# Shaping a nanobody for an Idiomarina protein

The target is a RanBP2-type domain-containing protein from Idiomarina: MTLIYTRENKLLVENARNVLRMNGIETVMKNEFSSGAAGDLAPLDTWPELWLVDNTQLAKAQKLIEQIEVQANGDDWRCNQCQELNGSAFEVCWNCGAAAN

The starting binder is a 119-residue nanobody: QVQLVESGGGLVQAGGSLRLSCGASGTDGSILIAGWYRQASGKQRELVASIDDYGRTKYADSVKGRFTISRDNAKNTVYLQMNSLKPEDTAVYYCKAALGAFGGADHYWGQGTQVTVSS

Computed backbone of the complex, before any changes:
Amino acid sequence: MTLIYTRENKLLVENARNVLRMNGIETVMKNEFSSGAAGDLAPLDTWPELWLVDNTQLAKAQKLIEQIEVQANGDDWRCNQCQELNGSAFEVCWNCGAAAN
Amino acid sequence: QVQLVESGGGLVQAGGSLRLSCGASGTDGSILIAGWYRQASGKQRELVASIDDYGRTKYADSVKGRFTISRDNAKNTVYLQMNSLKPEDTAVYYCKAALGAFGGADHYWGQGTQVTVSS
């Protein structure tokens, strides 16, 4: 099994699992009952995790997850070199390494 | 074998800045999530900043507005820009990351880098 998605917000992980399931991709959720937050930030190892059962589906699963993330964010920037969408905290494109605008 | 290596720590005057780096090596997998923890002498290790694989960030209230977490996926590296440093920021800073696409991926810790802020 391969770790493919993890977020602090369980609802995001459940939504990703549902999208994958609707596309014939089986996953296992770990830390589904964890609530380890002390203060405002939950330790990373307490976040709900989504694990891909069939590793041959990895590329398809990653593409579906990417489509969910693209639709959810307004502060993102698009790379002029490869057209990939990047979150606001990326200093350079995650895909090709080109600098932000 | 996967390793996380921190750098950029040191001694700095209050009000100064430091930039920490955390590089992942020994893997073809990308960082899915990462965070910077700190541990002051005699205190519990605390998460101060986190970043996901889409680049969304969160910060502890004690560092919000002063610290910025970022990443460079081409170098498989996570950064912490620390501005307006205070003596209470003095701690060992640890990088932690979960790597995906590696098969059986785990969370990994760095060895830590000391940050000392003098008044």
């Amino acid at each position: 099994m391969t770790l493919i998605y993890t977020r602090e917000n369980k609802l995001l992980v459940e939504n990703a699992r549902n999208v994958l399931r609707m596309n014939g991709i089986e996953t296992v959720m770990k830390n589904e009952f964890s609530s380890g937050a002390a203060g405002d930030l939950a330790p990373l190892d307490t976040w709900p995790e989504l694990w891909l059962v069939d590793n041959t589906q990895l590329a398809k699963a990653q593409k579906l997850i990417e489509q969910i993330e693209v639709q959810a964010n307004g502060d993102d920037w698009r790379c002029n070199q490869c057209q990939e969408l990047n979150g606001s905290a990326f200093e350079v494109c995650w895909n090709c390494g080109a600098a932000a605008n | 074998q996967v390793q996380l290596v921190e750098s950029g720590g040191g001694l700095v005057q209050a009000g100064g800045s430091l930039r920490l780096s955390c590089g992942a090596s020994g893997t073809d997998g990308s960082i899915l999530i990462a965070g910077w923890y700190r541990q002051a002498s005699g205190k519990q290790r605390e998460l101060v900043a986190s970043i996901d694989d889409y680049g969304r960030t969160k910060y502890a209230d004690s560092v919000k507005g002063r610290f910025t977490i970022s990443r460079d996926n081409a170098k498989n590296t996570v950064y912490l820009q620390m501005n307006s440093l205070k003596p209470e920021d003095t701690a060992v800073y640890y990088c932690k990351a979960a790597l995906g696409a590696f098969g059986g991926a785990d969370h990994y810790w760095g060895q830590g880098t000391q940050v000392t802020v003098s008044s």

The site pairs hydrophobic patches, around target L3 and around L41, L44 and W47, with charged target residues including R7, E8, D45, E49 and E69. The binder's CDR1 loop rests on both patches, CDR2 meets several of the charges, and CDR3 and the framework flank target L44.

Numbering runs sequentially along each chain, without an antibody scheme. Every structure and change in binding here is computed, and none is confirmed by measurement. Each step edits the current lead, meaning the best binder so far, and only improvements carry forward.

## CDR2 and its surroundings

Problem: Do D to S at position 53 and T to E at position 57 give better affinity than the starting design has?

Solution: No, predicted affinity is poorer. Binder D53 has a salt bridge to target R7 that neutral serine cannot make, while binder T57 only grazes target A89. The missing charge may matter, but the variant has no reliable pose to check.

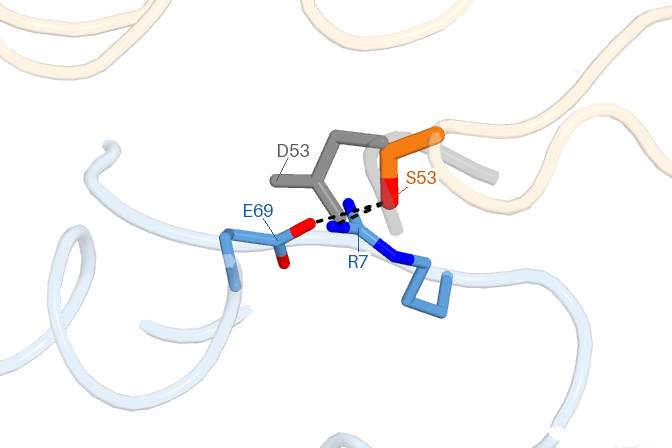
D to S at position 53 near target R7 and E69, with the old side chain gray, the new one orange and target residues blue. Only one of the repeated predictions is pictured each time, with dashes for its possible hydrogen bonds; the text counts only contacts that most of the models share.

Problem: Can S to Q at position 50 and A to N at position 101 improve affinity?

Solution: No, computed affinity drops. Binder S50 sits against target W47, and binder A101 brushes target T2, L3 and L58. Larger side chains may crowd these spots, though the new arrangement is uncertain.

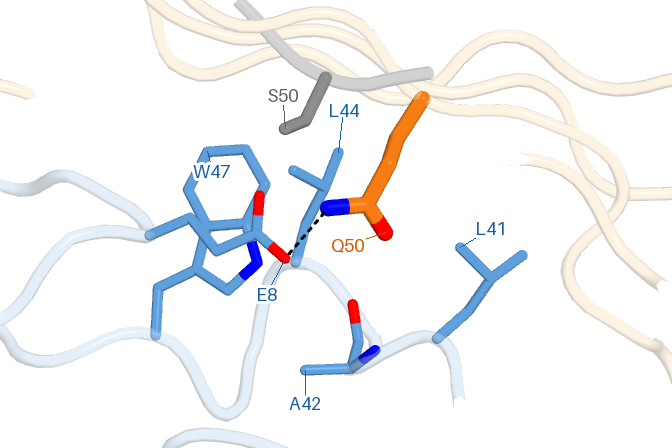
S to Q at position 50 near target E8, L41, L44 and W47.

Problem: Is the variant with I to F at position 51 and Y to F at position 59 an improvement?

Solution: No, it is a predicted setback. The original residues only skim target A89 and L41, respectively, and the variant cannot be placed reliably, so contacts leave this unexplained.

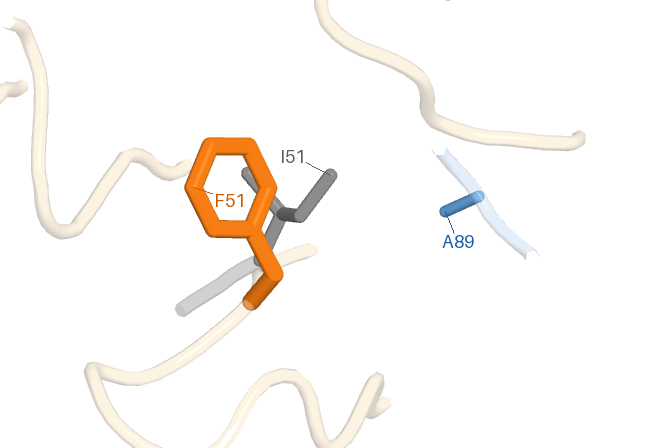
I to F at position 51, overlaid on the earlier pose beside target A89.

## CDR1 and the hydrophobic patches

Problem: Do L to M at position 32 and A to Y at position 105 give better affinity?

Solution: No, modelled affinity is poorer. Binder L32 rests on target L3 and I4, and binder A105 lies near target L3 and W51. Flexible methionine or bulky tyrosine may fit less well, although the variant's pose is unclear.

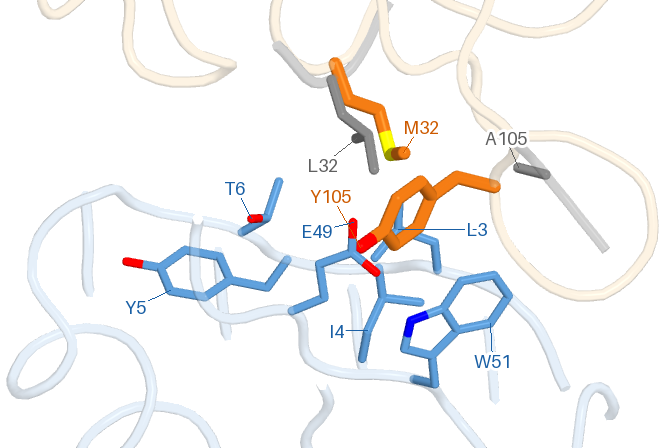
L to M at position 32 and A to Y at position 105, overlaid on the earlier pose near target L3, I4 and W51.

Problem: Does affinity improve with L to V at position 32, I to L at position 51, D to E at position 52 and Y to R at position 59?

Solution: No, it is expected to drop. Shorter valine may lose reach toward target L3 and I4, while glutamate retains the charge that pairs with target R7. With four edits and no dependable pose, the cause stays open.

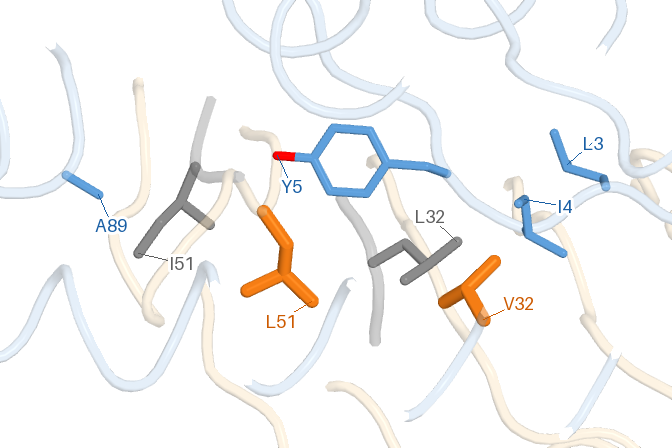
L to V at position 32 and I to L at position 51, with target L3, I4 and A89.

Problem: Are S to M at position 50 and T to M at position 57 an improvement over the current lead?

Solution: No, predicted binding worsens. Methionine adds bulk where the binder's serine meets target W47, again suggesting crowding. However, the new contacts are unknown, and the edit near target A89 could contribute.

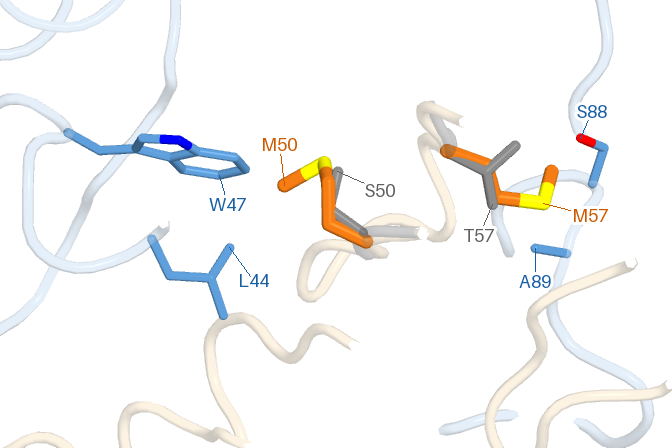
S to M at position 50 and T to M at position 57, overlaid on the earlier pose near target L44, W47 and A89.

## Around target R7, W47 and E69

Problem: Do R to Y at position 56 and H to I at position 107 give better affinity?

Solution: No, computed affinity is poorer. Binder R56 forms a salt bridge with target E69, and binder H107 hydrogen-bonds to target E49. No clear pose emerges, but tyrosine lacks the charge for the first interaction and isoleucine the polar side chain for the second.

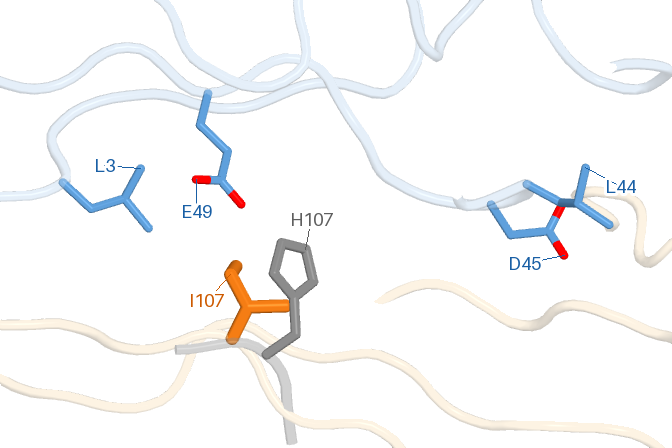
H to I at position 107 near target L44, D45 and E49.

Problem: Can D to Q at position 52 and D to A at position 53 raise affinity?

Solution: No, predicted affinity falls. Both binder aspartates form salt bridges with target R7, and both replacements are neutral. Losing that attraction is a likely cause, though the variant's placement is uncertain.

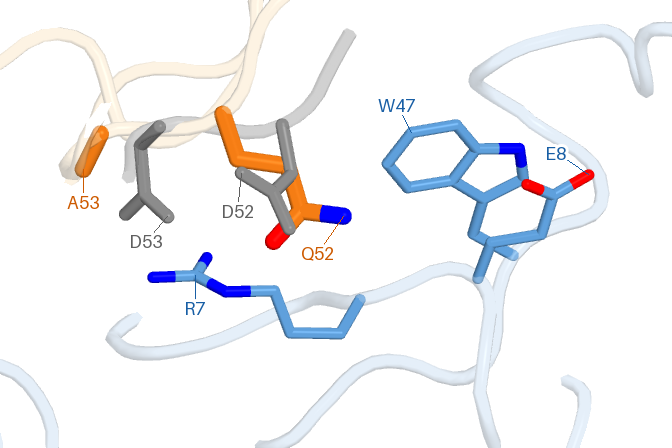
D to Q at position 52 and D to A at position 53, with target R7, E8 and W47.

Problem: Is the variant with I to V at position 33 and Y to F at position 54 an improvement?

Solution: Yes, it is a predicted improvement and becomes the current lead. Binder V33 keeps target T6 and W47 but loses target L44, as does binder L47. Binder F54 lies against target E66 and E69, where tyrosine meets E69 and N73. Without its hydroxyl, the ring may settle better along the glutamates' carbon chains, though neither edit is tested alone.

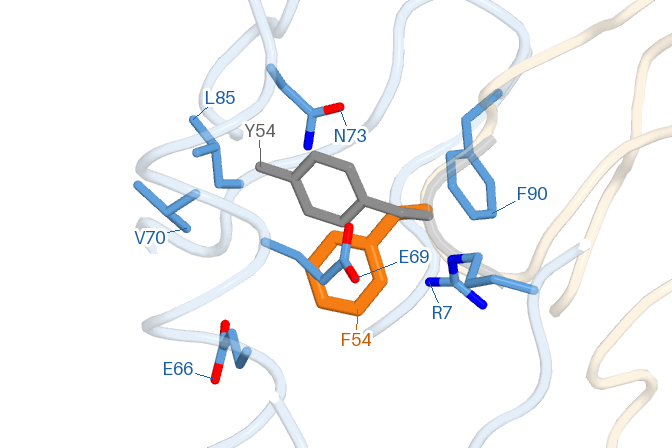
Y to F at position 54 near target E66, E69 and N73.

Problem: Do F to Y at position 54 and H to Y at position 107 give better affinity than the new lead has?

Solution: No, modelled affinity is poorer. The hydroxyl returns near target E69, and a larger ring replaces the histidine that bonds to target E49. Either could hurt, and there is no trustworthy pose to separate them.

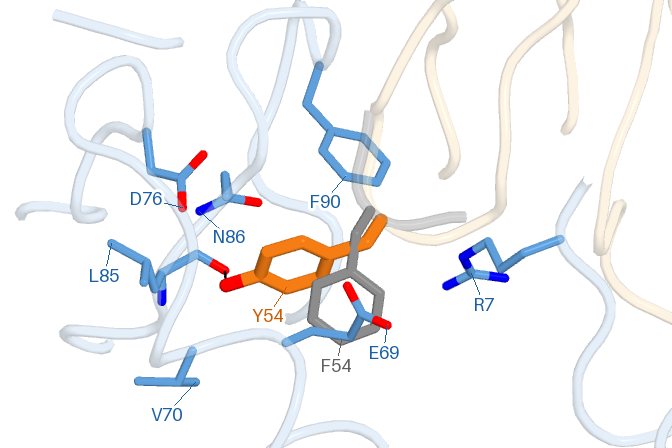
F to Y at position 54 near target R7, E69 and F90.

Problem: Does affinity improve with V to F at position 33 and I to E at position 51?

Solution: No, predicted affinity drops sharply. Phenylalanine may be too large for valine's place against target T6 and W47. Binder I51 has no steady target contact, but this position usually faces a nanobody's core, where charge is unwelcome. Lacking a reliable pose, both ideas remain inferences.

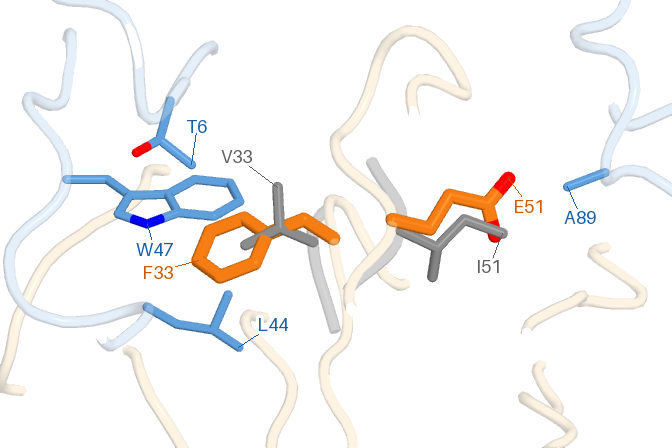
V to F at position 33 and I to E at position 51, overlaid on the earlier pose near target T6, W47 and A89.

## CDR3 and the charged rim

Problem: Are D to E at position 52, K to R at position 58, A to L at position 98 and G to D at position 103 an improvement?

Solution: Yes, computed binding improves, and all four carry forward. Binder E52 keeps the bridge to target R7 and also reaches W47. Binder R58 retains target E8 and L41, binder L98 gains target L44, and binder D103 makes only glancing contact.

Elsewhere, binder V33 and L47 regain target L44, and binder A101 gains a backbone hydrogen bond with target L3. Together these gains may outweigh binder R56 losing its bridge to target E69 and binder H107 leaving target L44.

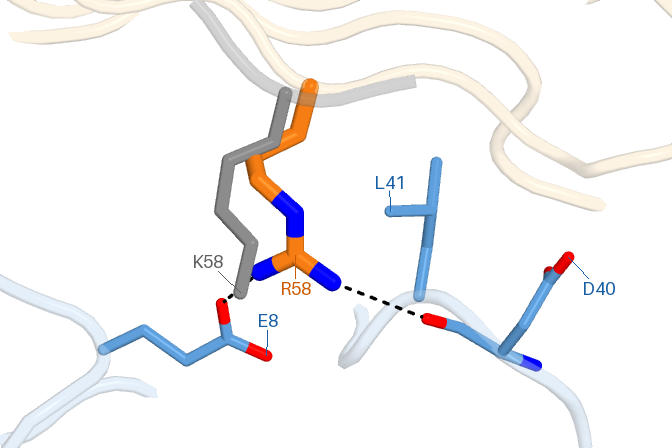
K to R at position 58 near target E8, D40 and L41.

Problem: Do S to R at position 30 and D to G at position 106 give better affinity?

Solution: Yes, predicted affinity is better, and both edits stay. Binder D106 touches target L3 and W51 but puts a negative charge near target E49. Glycine removes that charge, and binder A105 now settles onto target T2, L3 and W51. Relieved repulsion is plausible, though binder R30 could contribute despite having no steady contact.

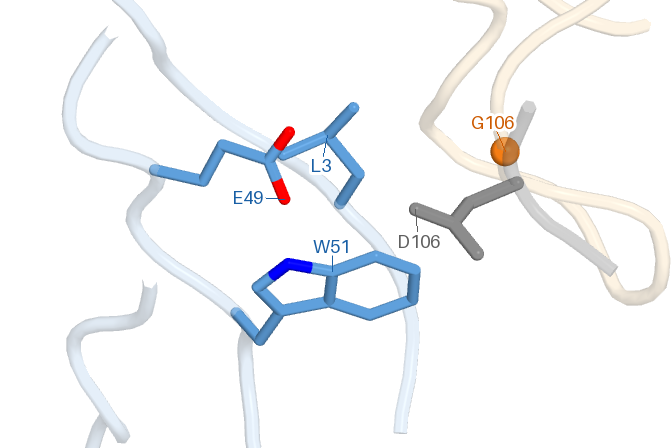
D to G at position 106 near target L3, E49 and W51.

Problem: Can A to P at position 34, F to S at position 102, D to V at position 103 and G to N at position 106 improve affinity?

Solution: No, modelled affinity falls steeply. Binder F102 has a backbone hydrogen bond to target T2, while the other three make only light contact. Proline may distort the strand beside binder V33, but the variant's pose is too uncertain to tell.

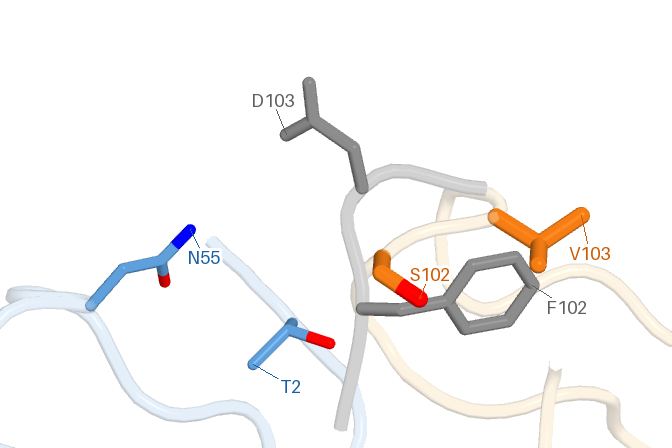
F to S at position 102 and D to V at position 103, overlaid on the earlier pose near target T2 and N55.

Problem: Is the variant with S to R at position 50 and D to R at position 53 an improvement?

Solution: No, it is a large predicted setback. Binder R50 bridges to target E8 and touches L44 and W47, while binder R53 bridges to target E66. Yet position 53 loses its bridge to target R7, and binder R58 leaves target L41. Extra bulk and positive charge near target R7 may cost more than the new salt bridges return.

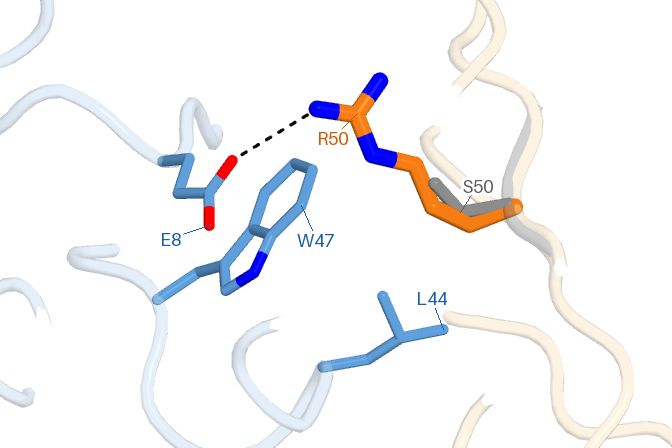
S to R at position 50 near target E8, L44 and W47, with the old binder overlaid on the new pose.

## Along the target's N-terminal strand

Problem: Do E to D at position 52, K to D at position 96, L to F at position 98 and A to D at position 105 give better affinity?

Solution: No, computed affinity is far poorer. Binder D52 keeps target R7, but binder D96 only grazes target L44, and binder F98 trades target T6 and L44 for E49. Binder D105 loses alanine's packing, and binder A101 loses its hydrogen bonds to target T2 and L3. The new CDR3 acids probably suit this hydrophobic, acid-edged surface badly.

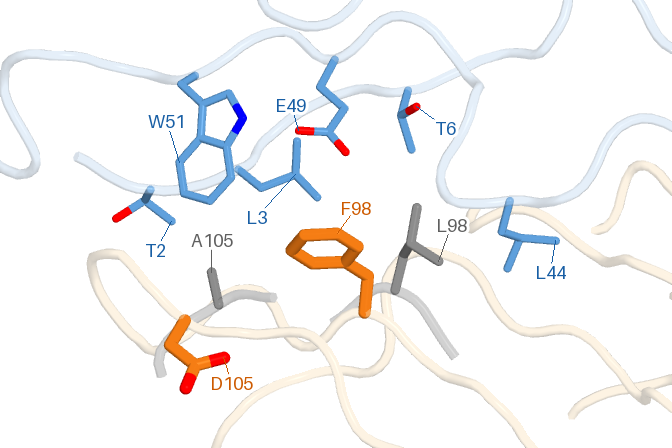
L to F at position 98 and A to D at position 105, with target L3, L44, E49 and W51.

Problem: Does affinity improve with D to E at position 53 and L to R at position 99?

Solution: No, it is expected to drop. Binder E53 loses the bridge to target R7 despite keeping its charge, suggesting that length matters too. Position 99 only brushes target L3 either way. Binder R30 gains target Q62, but binder A101 loses its contacts with target T2, L3 and L58.

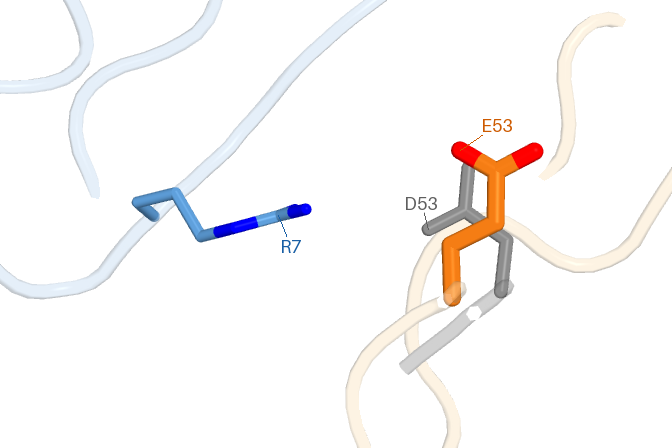
D to E at position 53 with target R7.

Problem: Are G to S at position 100 and D to E at position 103 an improvement?

Solution: Yes, predicted binding improves, and both edits are kept. Binder S100 hydrogen-bonds to the backbone of target L3, while binder E103 has no steady contact. Binder F102 moves its backbone hydrogen bond from target T2 to N55 and rests there, as binder A101 releases target L3 and L58. Serine may anchor the rearranged loop, though its effect is not isolated.

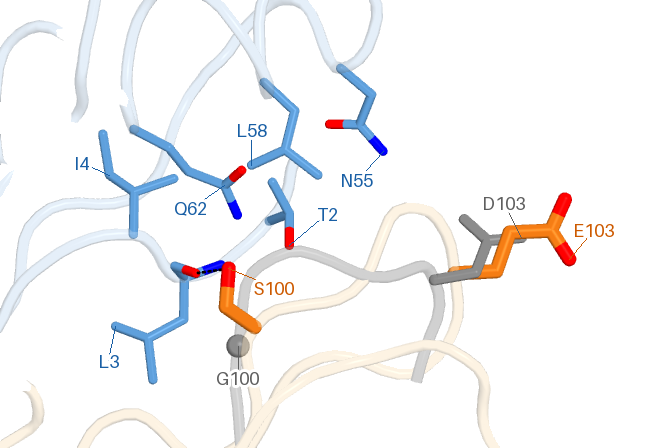
G to S at position 100 and D to E at position 103, with target T2, L3 and N55.

## What this target wants

That step yields the best design overall, predicted to bind far better than the start, with a confidently modelled interface: QVQLVESGGGLVQAGGSLRLSCGASGTDGRILVAGWYRQASGKQRELVASIEDFGRTRYADSVKGRFTISRDNAKNTVYLQMNSLKPEDTAVYYCKALLSAFEGAGHYWGQGTQVTVSS

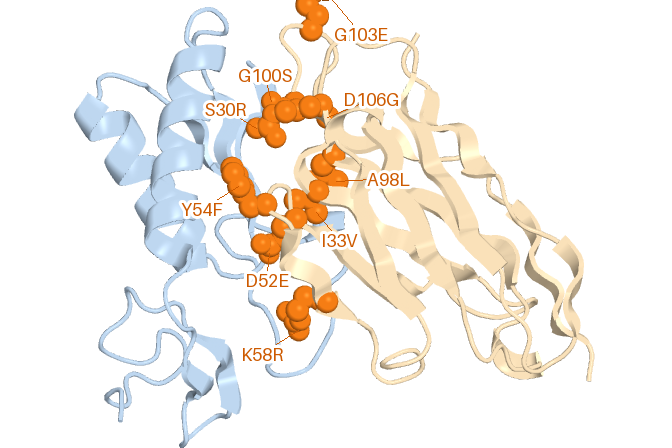
The final complex, with the target pale blue, the binder pale orange and side chains that differ from the start as orange spheres.

The predictions favor hydrophobic cover for target L3, L44 and W47, supplied by binder L32, V33, Y37, L47 and L98, with the carbon chain of K96 alongside. They also favor matched charges: binder E52 and the shorter D53 against target R7, and binder R58 against target E8. Binder F54 lays an aromatic ring along target E66 and E69.

In CDR3, they favor small residues at binder S100, A101, A105 and G106, hydrogen bonds to target T2, L3 and N55, and a polar binder H107 facing target E49.

Because edits always come in groups, the warnings are tentative. The predictions argue against enlarging binder S50, putting a large ring at position 33, replacing I51 or D53, and placing acids at positions 96, 105 or 106.